# Fitting an antibody to an HxlR family regulator

The site on this HxlR family transcriptional regulator from Pseudomonadota mixes flexible, positively charged side chains with nonpolar ones. A binder must cover the nonpolar surface while compensating for the water it strips from charged and polar groups.

Target sequence: MEPGSIDTDWREDCAPRRTMEIFATKWTSMILHTLHAQHGGAARNGVLLRSLPGISKKMLVQTLREMEDSGLIDRHVESTVPPAVEYSLTPLGRRFVDLVETVYAWGRANADALDQLQARATSRRNR

Starting antibody Fv: VH: EVQLVESGGGLVQPGGSLRLSCAASGFDISKEFIHWVRQAPGKGLEWLGEIVPDMLLYDYADSVKGRFTISADTSKNTAYLQMNSLRAEDTAVYYCARYNDETDTSALAYWGQGTLVTVSS VL: DIQMTQSPSSLSASVGDRVTITCRASQDIYKNLAWYQQKPGKAPKLLIYSSDKLESGVPSRFSGSGSGTDFTLTISSLQPEDFATYYCQQYYSDVSTFGQGTKVEIK

Modelled complex:
Amino acid sequence: MEPGSIDTDWREDCAPRRTMEIFATKWTSMILHTLHAQHGGAARNGVLLRSLPGISKKMLVQTLREMEDSGLIDRHVESTVPPAVEYSLTPLGRRFVDLVETVYAWGRANADALDQLQARATSRRNR
Amino acid sequence: EVQLVESGGGLVQPGGSLRLSCAASGFDISKEFIHWVRQAPGKGLEWLGEIVPDMLLYDYADSVKGRFTISADTSKNTAYLQMNSLRAEDTAVYYCARYNDETDTSALAYWGQGTLVTVSS
Amino acid sequence: DIQMTQSPSSLSASVGDRVTITCRASQDIYKNLAWYQQKPGKAPKLLIYSSDKLESGVPSRFSGSGSGTDFTLTISSLQPEDFATYYCQQYYSDVSTFGQGTKVEIK
Repeated sequence: MEPGSIDTDWREDCAPRRTMEIFATKWTSMILHTLHAQHGGAARNGVLLRSLPGISKKMLVQTLREMEDSGLIDRHVESTVPPAVEYSLTPLGRRFVDLVETVYAWGRANADALDQLQARATSRRNR
Repeated sequence: EVQLVESGGGLVQPGGSLRLSCAASGFDISKEFIHWVRQAPGKGLEWLGEIVPDMLLYDYADSVKGRFTISADTSKNTAYLQMNSLRAEDTAVYYCARYNDETDTSALAYWGQGTLVTVSS
Repeated sequence: DIQMTQSPSSLSASVGDRVTITCRASQDIYKNLAWYQQKPGKAPKLLIYSSDKLESGVPSRFSGSGSGTDFTLTISSLQPEDFATYYCQQYYSDVSTFGQGTKVEIK
């Protein structure tokens, strides 16, 4: 293996770039994590809303639709009274949870570096 | 292009029922938050509830919970407010309203003209 | 439910005056606040969303500020068409609520 080799054949629509799109918004990765870590892989949208402080109802609905369209979650209509919608992780969604957990683990292990980045950004805005 | 038109208001006796319609044009209501808001004569605005038809999401203000029901017929692109057990204090102009897509918020950018409901013996 | 308290309930002002209206939420709503203008016989008109963002087509003399529980609508130089009733609304919780309104009248 040539450790100094740089891949110069990237494209806008390549697998690494598509993978990073799950972090394009704050909420996609947080919903994946929340479904997995707090709800055993499935939850109603009302439960998700209460599990995600600061998310608006509109943002949750928009994000869930995008995640369903992307194949990360499945939508099910429950036969309760009144009827309710439940979302569950797909097999693809569970694979992306593994990625999210890896990024979160890196974040915890590198909290000092992240604090330093935030301190530098704050100092520049205040100058 | 986004338009909301309320209809079905009128005079009704206390204890009666009435169904209001909110006909939408310029968008598909099945995926949207449609809100109902009322205003009693000389009074402020009161949010009543909302629906997102394809999400089966319904929320109601405590003041009307159990008496009012919001529904939609997506084939007619129309939301409804079913009002039961009407009281004199339900006399108001009733509006339906919708957010602006471009804001990513539930702030109500589009409103109908309103329809008057009078509850009187 | 989250209660929204506006202050003042009414005020009198002259054209050109700076007008400030406040709205207080009973709990943290972050920036999930809107301001509306309503003239008699008309539906409300959205002025400000997300606490401080101006809706398209609204004159720049209107501005909003605040986060958490305390919010302000400011009209920097009152115009004749600004005499109306103003409402705040929180859209953070499942049940949305409006303030009681502030009537701005000509002095």

Antibody residues are marked HC (heavy chain) or LC (light chain) and numbered sequentially along each chain; unmarked residues are the target's. All structures and outcomes here are computed, not measured. Each mutant is compared with the template, the best design so far, and its substitutions share one outcome.

## HC Phe33→Lys, HC Tyr99→Gly, LC Asp94→Pro

This mutant is predicted to diminish binding and has no reliable pose. In the template, HC Phe33 (CDR-H1) rests against Lys57, Lys58 and Val61, HC Tyr99 (CDR-H3) against Lys58, and LC Asp94 (CDR-L3) makes a backbone hydrogen bond to Lys57. Removing rings that cradle lysines while adding positive charge plausibly hurts.

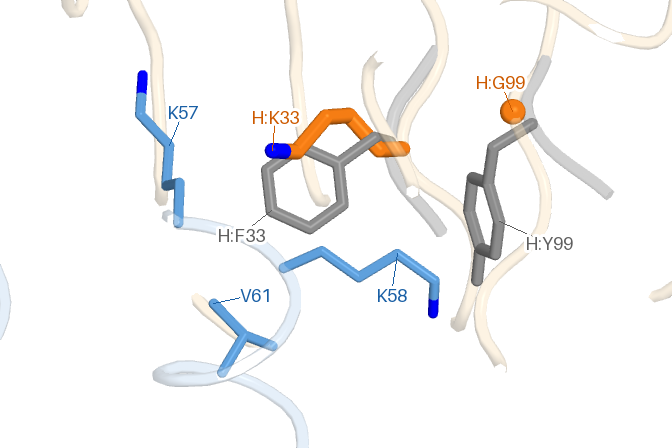
HC Phe33→Lys and HC Tyr99→Gly, overlaid on the template's pose near Lys57, Lys58 and Val61, with old side chains gray, new ones orange and target residues blue. Here and below, any dashes link polar atoms that lie close in one sampled model; the description keeps to bonds found in a majority of the models.

## HC Phe33→Leu, HC Asp104→Pro, LC Tyr92→Phe

Predicted binding is reduced, again with an uncertain pose. HC Asp104 only grazes Lys58, Met59 and Gln62 in the template, and LC Tyr92 grazes Gly54. Proline may distort CDR-H3, or leucine may substitute poorly for the ring.

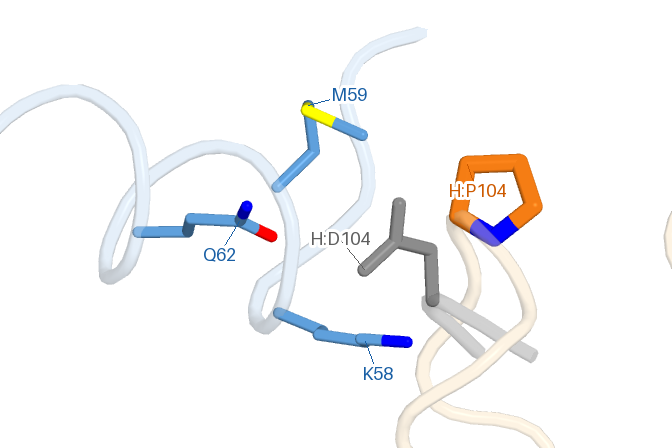
HC Asp104→Pro near Lys58, Met59 and Gln62.

## HC Met55→Glu, HC Asn100→Ser, LC Asp94→Glu

The modelled interface improves, and this mutant becomes the template. In CDR-H2, HC Glu55 keeps methionine's packing on Val61 and Tyr87 while adding hydrogen bonds to Asn45 and Tyr87, so its carbon stem and polar tip both find partners. HC Ser100, previously without steady contact, and HC Glu102 gain backbone hydrogen bonds to Lys58. LC Glu94 lies against Lys57 in place of the earlier backbone bond.

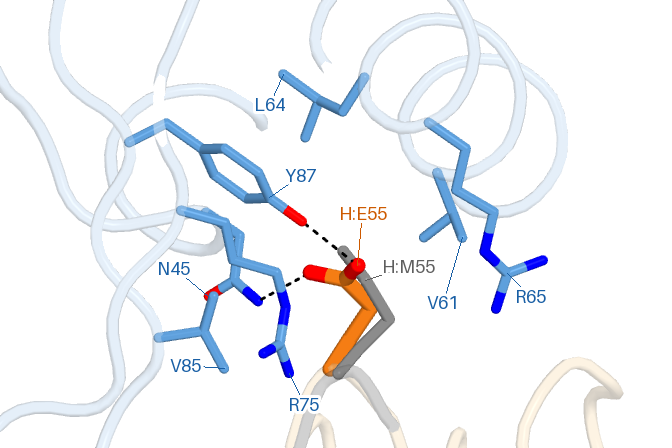
HC Met55→Glu among target residues including Asn45, Val61 and Tyr87.

## HC Pro53→Leu, HC Ser106→Asp, LC Tyr92→Asp

This mutant is expected to be a stronger binder and replaces the template. Where serine brushed Lys58, HC Asp106 in CDR-H3 packs on Ser56 and Lys57 and hydrogen-bonds to the backbone of Lys57 and Lys58. A short carboxylate suits exposed amides at a helix's start.

HC Asp101, HC Thr103 and HC Asp104 gain backbone bonds, although HC Glu102 loses its own and HC Asp59 its salt bridge to Lys57. HC Leu53 and LC Asp92 make no steady contact.

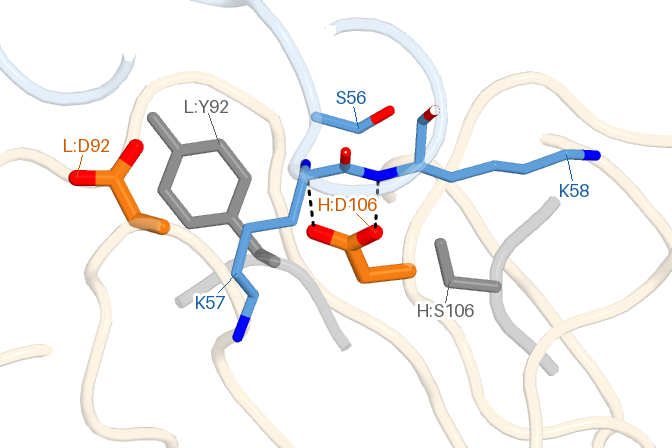
HC Ser106→Asp and LC Tyr92→Asp, with Ser56, Lys57 and Lys58.

## HC Phe33→Met, HC Leu56→Gly, HC Leu57→Phe

Predicted binding is sharply reduced. HC Phe57 extends from Asn45 to Gly46, Leu49 and Val61, but HC Met33 loses Val61, and HC Gly56 gives up leucine's packing on Val77, Pro83 and Val85. The larger ring apparently cannot repay these nonpolar losses.

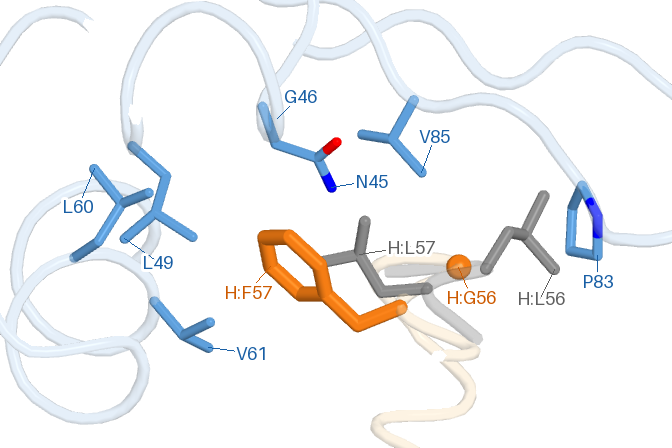
HC Leu57→Phe and HC Leu56→Gly near Asn45, Leu49, Pro83 and Val85.

## HC Ser30→Asn, HC Leu56→Thr, HC Thr105→Asn

The modelled interface deteriorates greatly. Both asparagines remain peripheral. HC Thr56 retains Pro83 and Val85 but misses Val77, and its hydroxyl probably suits this greasy patch poorly. HC Asp101 and HC Thr103 lose their bonds to Lys58, while new salt bridges to Arg65 bring no rescue.

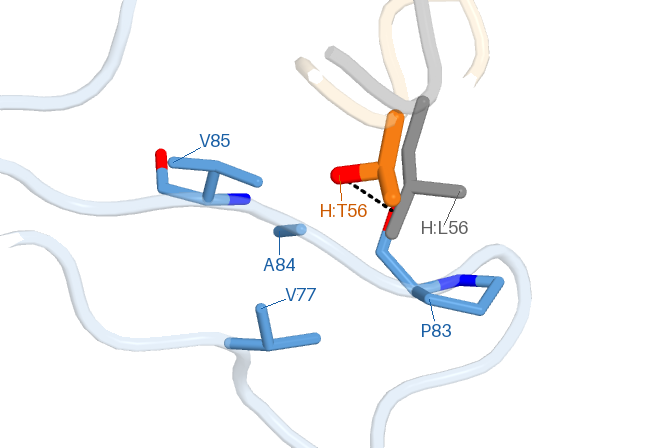
HC Leu56→Thr beside Val77, Pro83 and Val85.

## HC Leu56→Tyr, HC Asp104→Ile, LC Ser93→Phe

This mutant ranks far worse. HC Tyr56 loses Val85, suggesting that shape matters as well as size. HC Ile104 packs on Met59 and Gln62 but lacks aspartate's backbone bond to Ser56, and HC Ser100 releases Lys58. LC Phe93 gains packing on Arg50, evidently too little compensation.

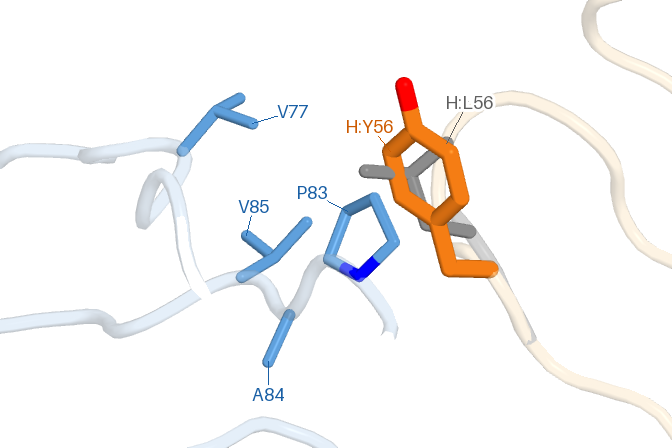
HC Leu56→Tyr beside Val77, Pro83 and Val85.

## HC Lys31→Trp, HC Thr105→Gln, HC Asp106→Arg

A much weaker binder is expected, and no dependable pose emerges. The template's HC Lys31 contacts Arg65, while HC Thr105 is marginal. HC Arg106 reverses the charge facing Lys57 and Lys58 and cannot accept aspartate's hydrogen bonds, making it a likely contributor.

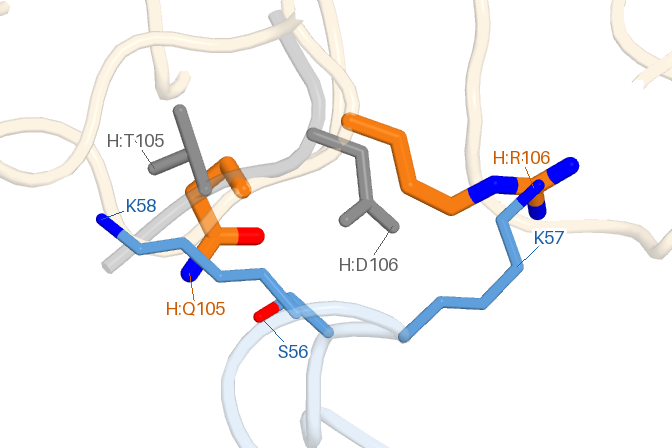
HC Asp106→Arg and HC Thr105→Gln, overlaid on the template's pose near Ser56, Lys57 and Lys58.

## HC Leu57→Ile, HC Tyr58→Ile, LC Ser93→Gly

These substitutions are predicted to boost binding and enter the template. HC Ile57 keeps leucine's contact with Asn45, and HC position 58 still has no steady partner. LC Gly93 makes a backbone hydrogen bond to Lys57, which serine only skimmed; glycine's flexibility may permit this. LC Tyr30 settles on Pro53 and Gly54, though HC Lys31 and HC Glu55 shed some contacts.

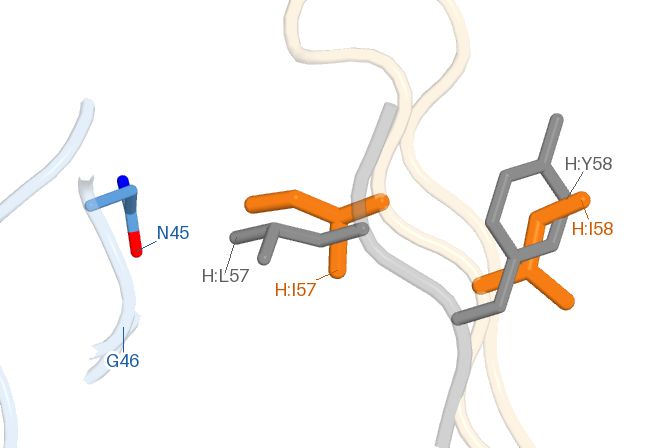
HC Leu57→Ile and HC Tyr58→Ile, with Asn45 and Gly46.

## HC Tyr99→Ile, HC Asp101→Ser, LC Tyr30→Glu

The mutant ranks worse. HC Ile99 still packs on Lys58, but HC Ser101 loses the backbone bond to it. In CDR-L1, LC Glu30 keeps Gly54 and loses Pro53, perhaps because proline pairs better with an aromatic face.

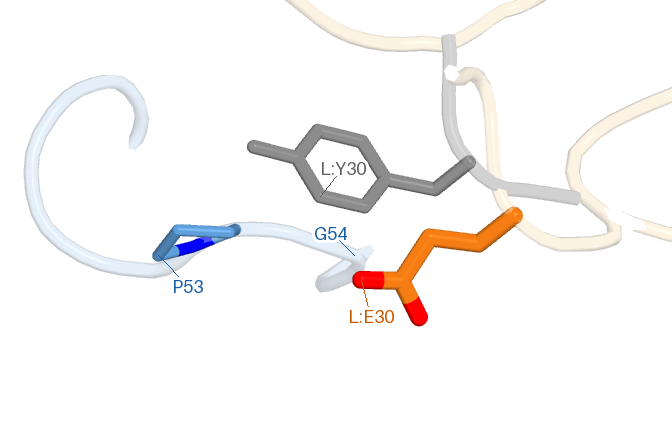
LC Tyr30→Glu beside Pro53 and Gly54.

## HC Thr103→Ile, HC Asp104→Arg, HC Asp106→Asn

Predicted binding falls steeply. HC Ile103 loses its bond to Lys58, and HC Arg104 trades the Ser56 bond for a salt bridge with Glu66. HC Asn106 holds Lys58 but no longer Ser56 or Lys57. Neighboring backbone bonds vanish too, suggesting that CDR-H3 grips as a unit.

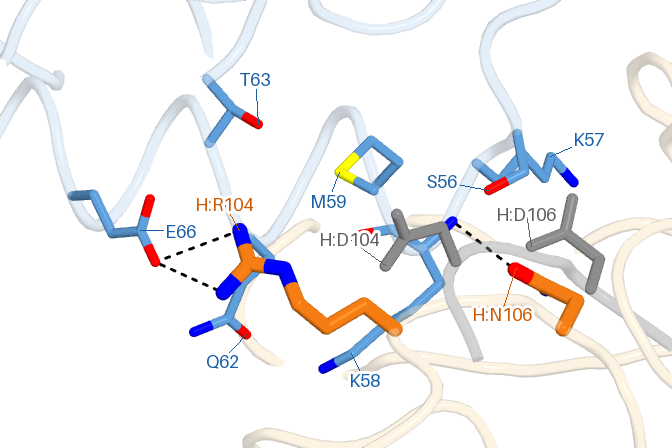
HC Asp104→Arg and HC Asp106→Asn near Ser56, Lys57, Lys58 and Glu66.

## HC Phe33→Ile, HC Glu50→Thr, HC Leu56→Val

Here the modelled interface deteriorates markedly. HC Ile33 exchanges Val61 for Lys58, and HC Thr50 offers Lys57 a neutral hydrogen bond where glutamate made a salt bridge. HC Val56 touches Pro83 but loses Val85, so being nonpolar seems insufficient without leucine's reach.

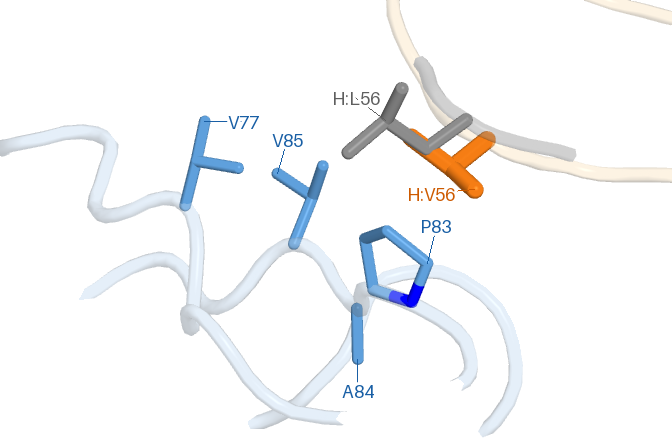
HC Leu56→Val beside Pro83 and Val85.

## HC Leu56→Ala, HC Asp104→Tyr, HC Asp106→Glu

This combination is predicted to diminish binding. HC Ala56 touches Ala84 instead of Pro83 and Val85, and HC Tyr104 loses the Ser56 bond. HC Glu106 preserves the charge but not the hydrogen bonds to the target backbone, probably because it is too long. Other CDR-H3 bonds to Lys58 also disappear.

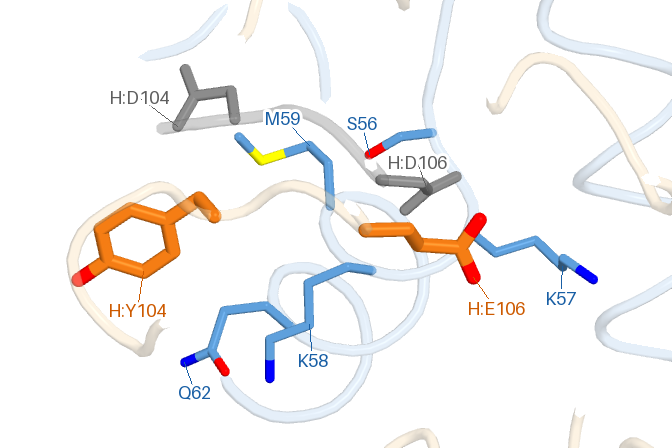
HC Asp104→Tyr and HC Asp106→Glu near Ser56, Lys57, Lys58 and Met59.

## HC Ile29→Leu, HC Leu56→Gly, HC Asp106→Asn

The mutant is expected to be a far weaker binder. HC position 29 makes no steady contact either way, and HC Gly56 only skims the patch leucine covered. HC Asn106 merely packs on Lys58, while nearby backbone bonds break. Aspartate's size without its charge appears inadequate.

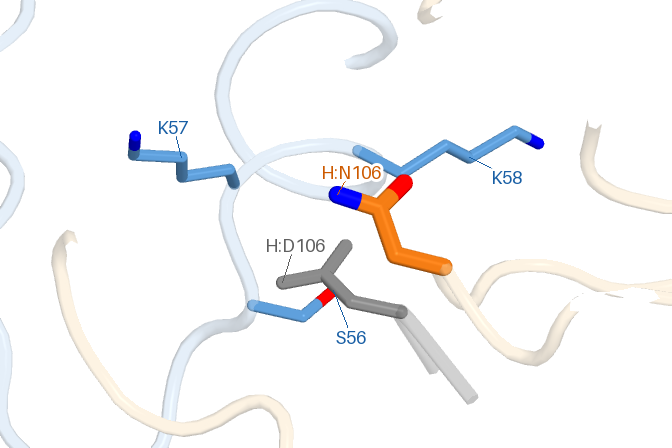
HC Asp106→Asn beside Ser56, Lys57 and Lys58.

## HC Tyr99→Trp, HC Asp104→Ser, HC Asp106→His

Predicted binding is greatly reduced, with no trustworthy pose to explain it. The substitutions enlarge the ring beside Lys58 and remove the carboxylates near Ser56 and Lys57, so crowding or lost attraction could be responsible.

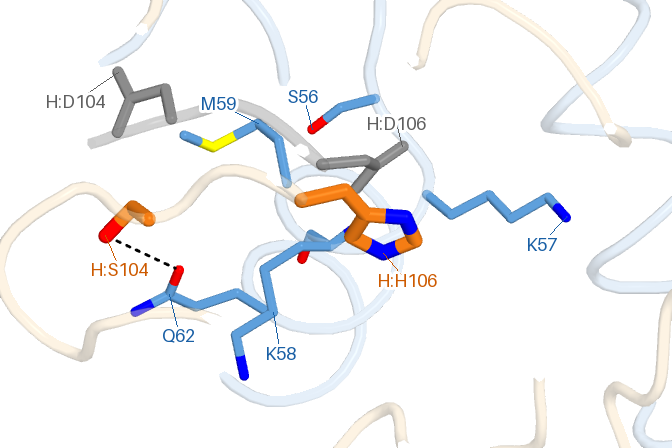
HC Asp106→His and HC Asp104→Ser near Ser56, Lys57, Lys58 and Met59.

## What this target wants from a binder

The best design is the template completed by HC Leu57→Ile, HC Tyr58→Ile and LC Ser93→Gly. It ranks far better than the start, with a confidently predicted interface.

Final Fv: VH: EVQLVESGGGLVQPGGSLRLSCAASGFDISKEFIHWVRQAPGKGLEWLGEIVLDELIIDYADSVKGRFTISADTSKNTAYLQMNSLRAEDTAVYYCARYSDETDTDALAYWGQGTLVTVSS VL: DIQMTQSPSSLSASVGDRVTITCRASQDIYKNLAWYQQKPGKAPKLLIYSSDKLESGVPSRFSGSGSGTDFTLTISSLQPEDFATYYCQQYDGEVSTFGQGTKVEIK

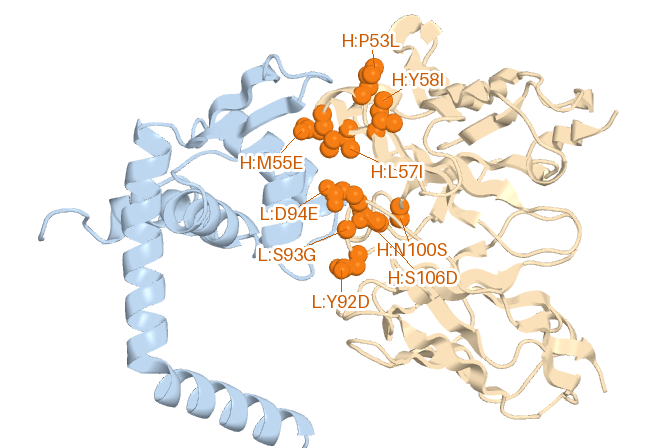
The final complex, with the target pale blue, the binder pale orange and side chains differing from the start as orange spheres.

The predictions favor a close, acidic grip on Ser56, Lys57 and Lys58. HC Asp106 bonds to the target backbone, HC Glu50 pairs with Lys57, and HC Ser100, HC Asp101, HC Thr103, HC Asp104 and LC Gly93 add backbone bonds. At the edges, HC Glu55 bonds to Tyr87 and LC Glu94 pairs with Arg50.

They also favor aromatic rings at HC 33, HC 99 and LC 30, and leucine at HC 56 against Pro83 and Val85. No substitution was tested alone, but every mutant that replaced HC Phe33, HC Tyr99, HC Leu56, HC Asp104 or HC Asp106 ranked worse. The models argue against adding positive charge beside the lysines, resizing HC Leu56, or trading the CDR-H3 hydrogen bonds for extra bulk or outlying salt bridges.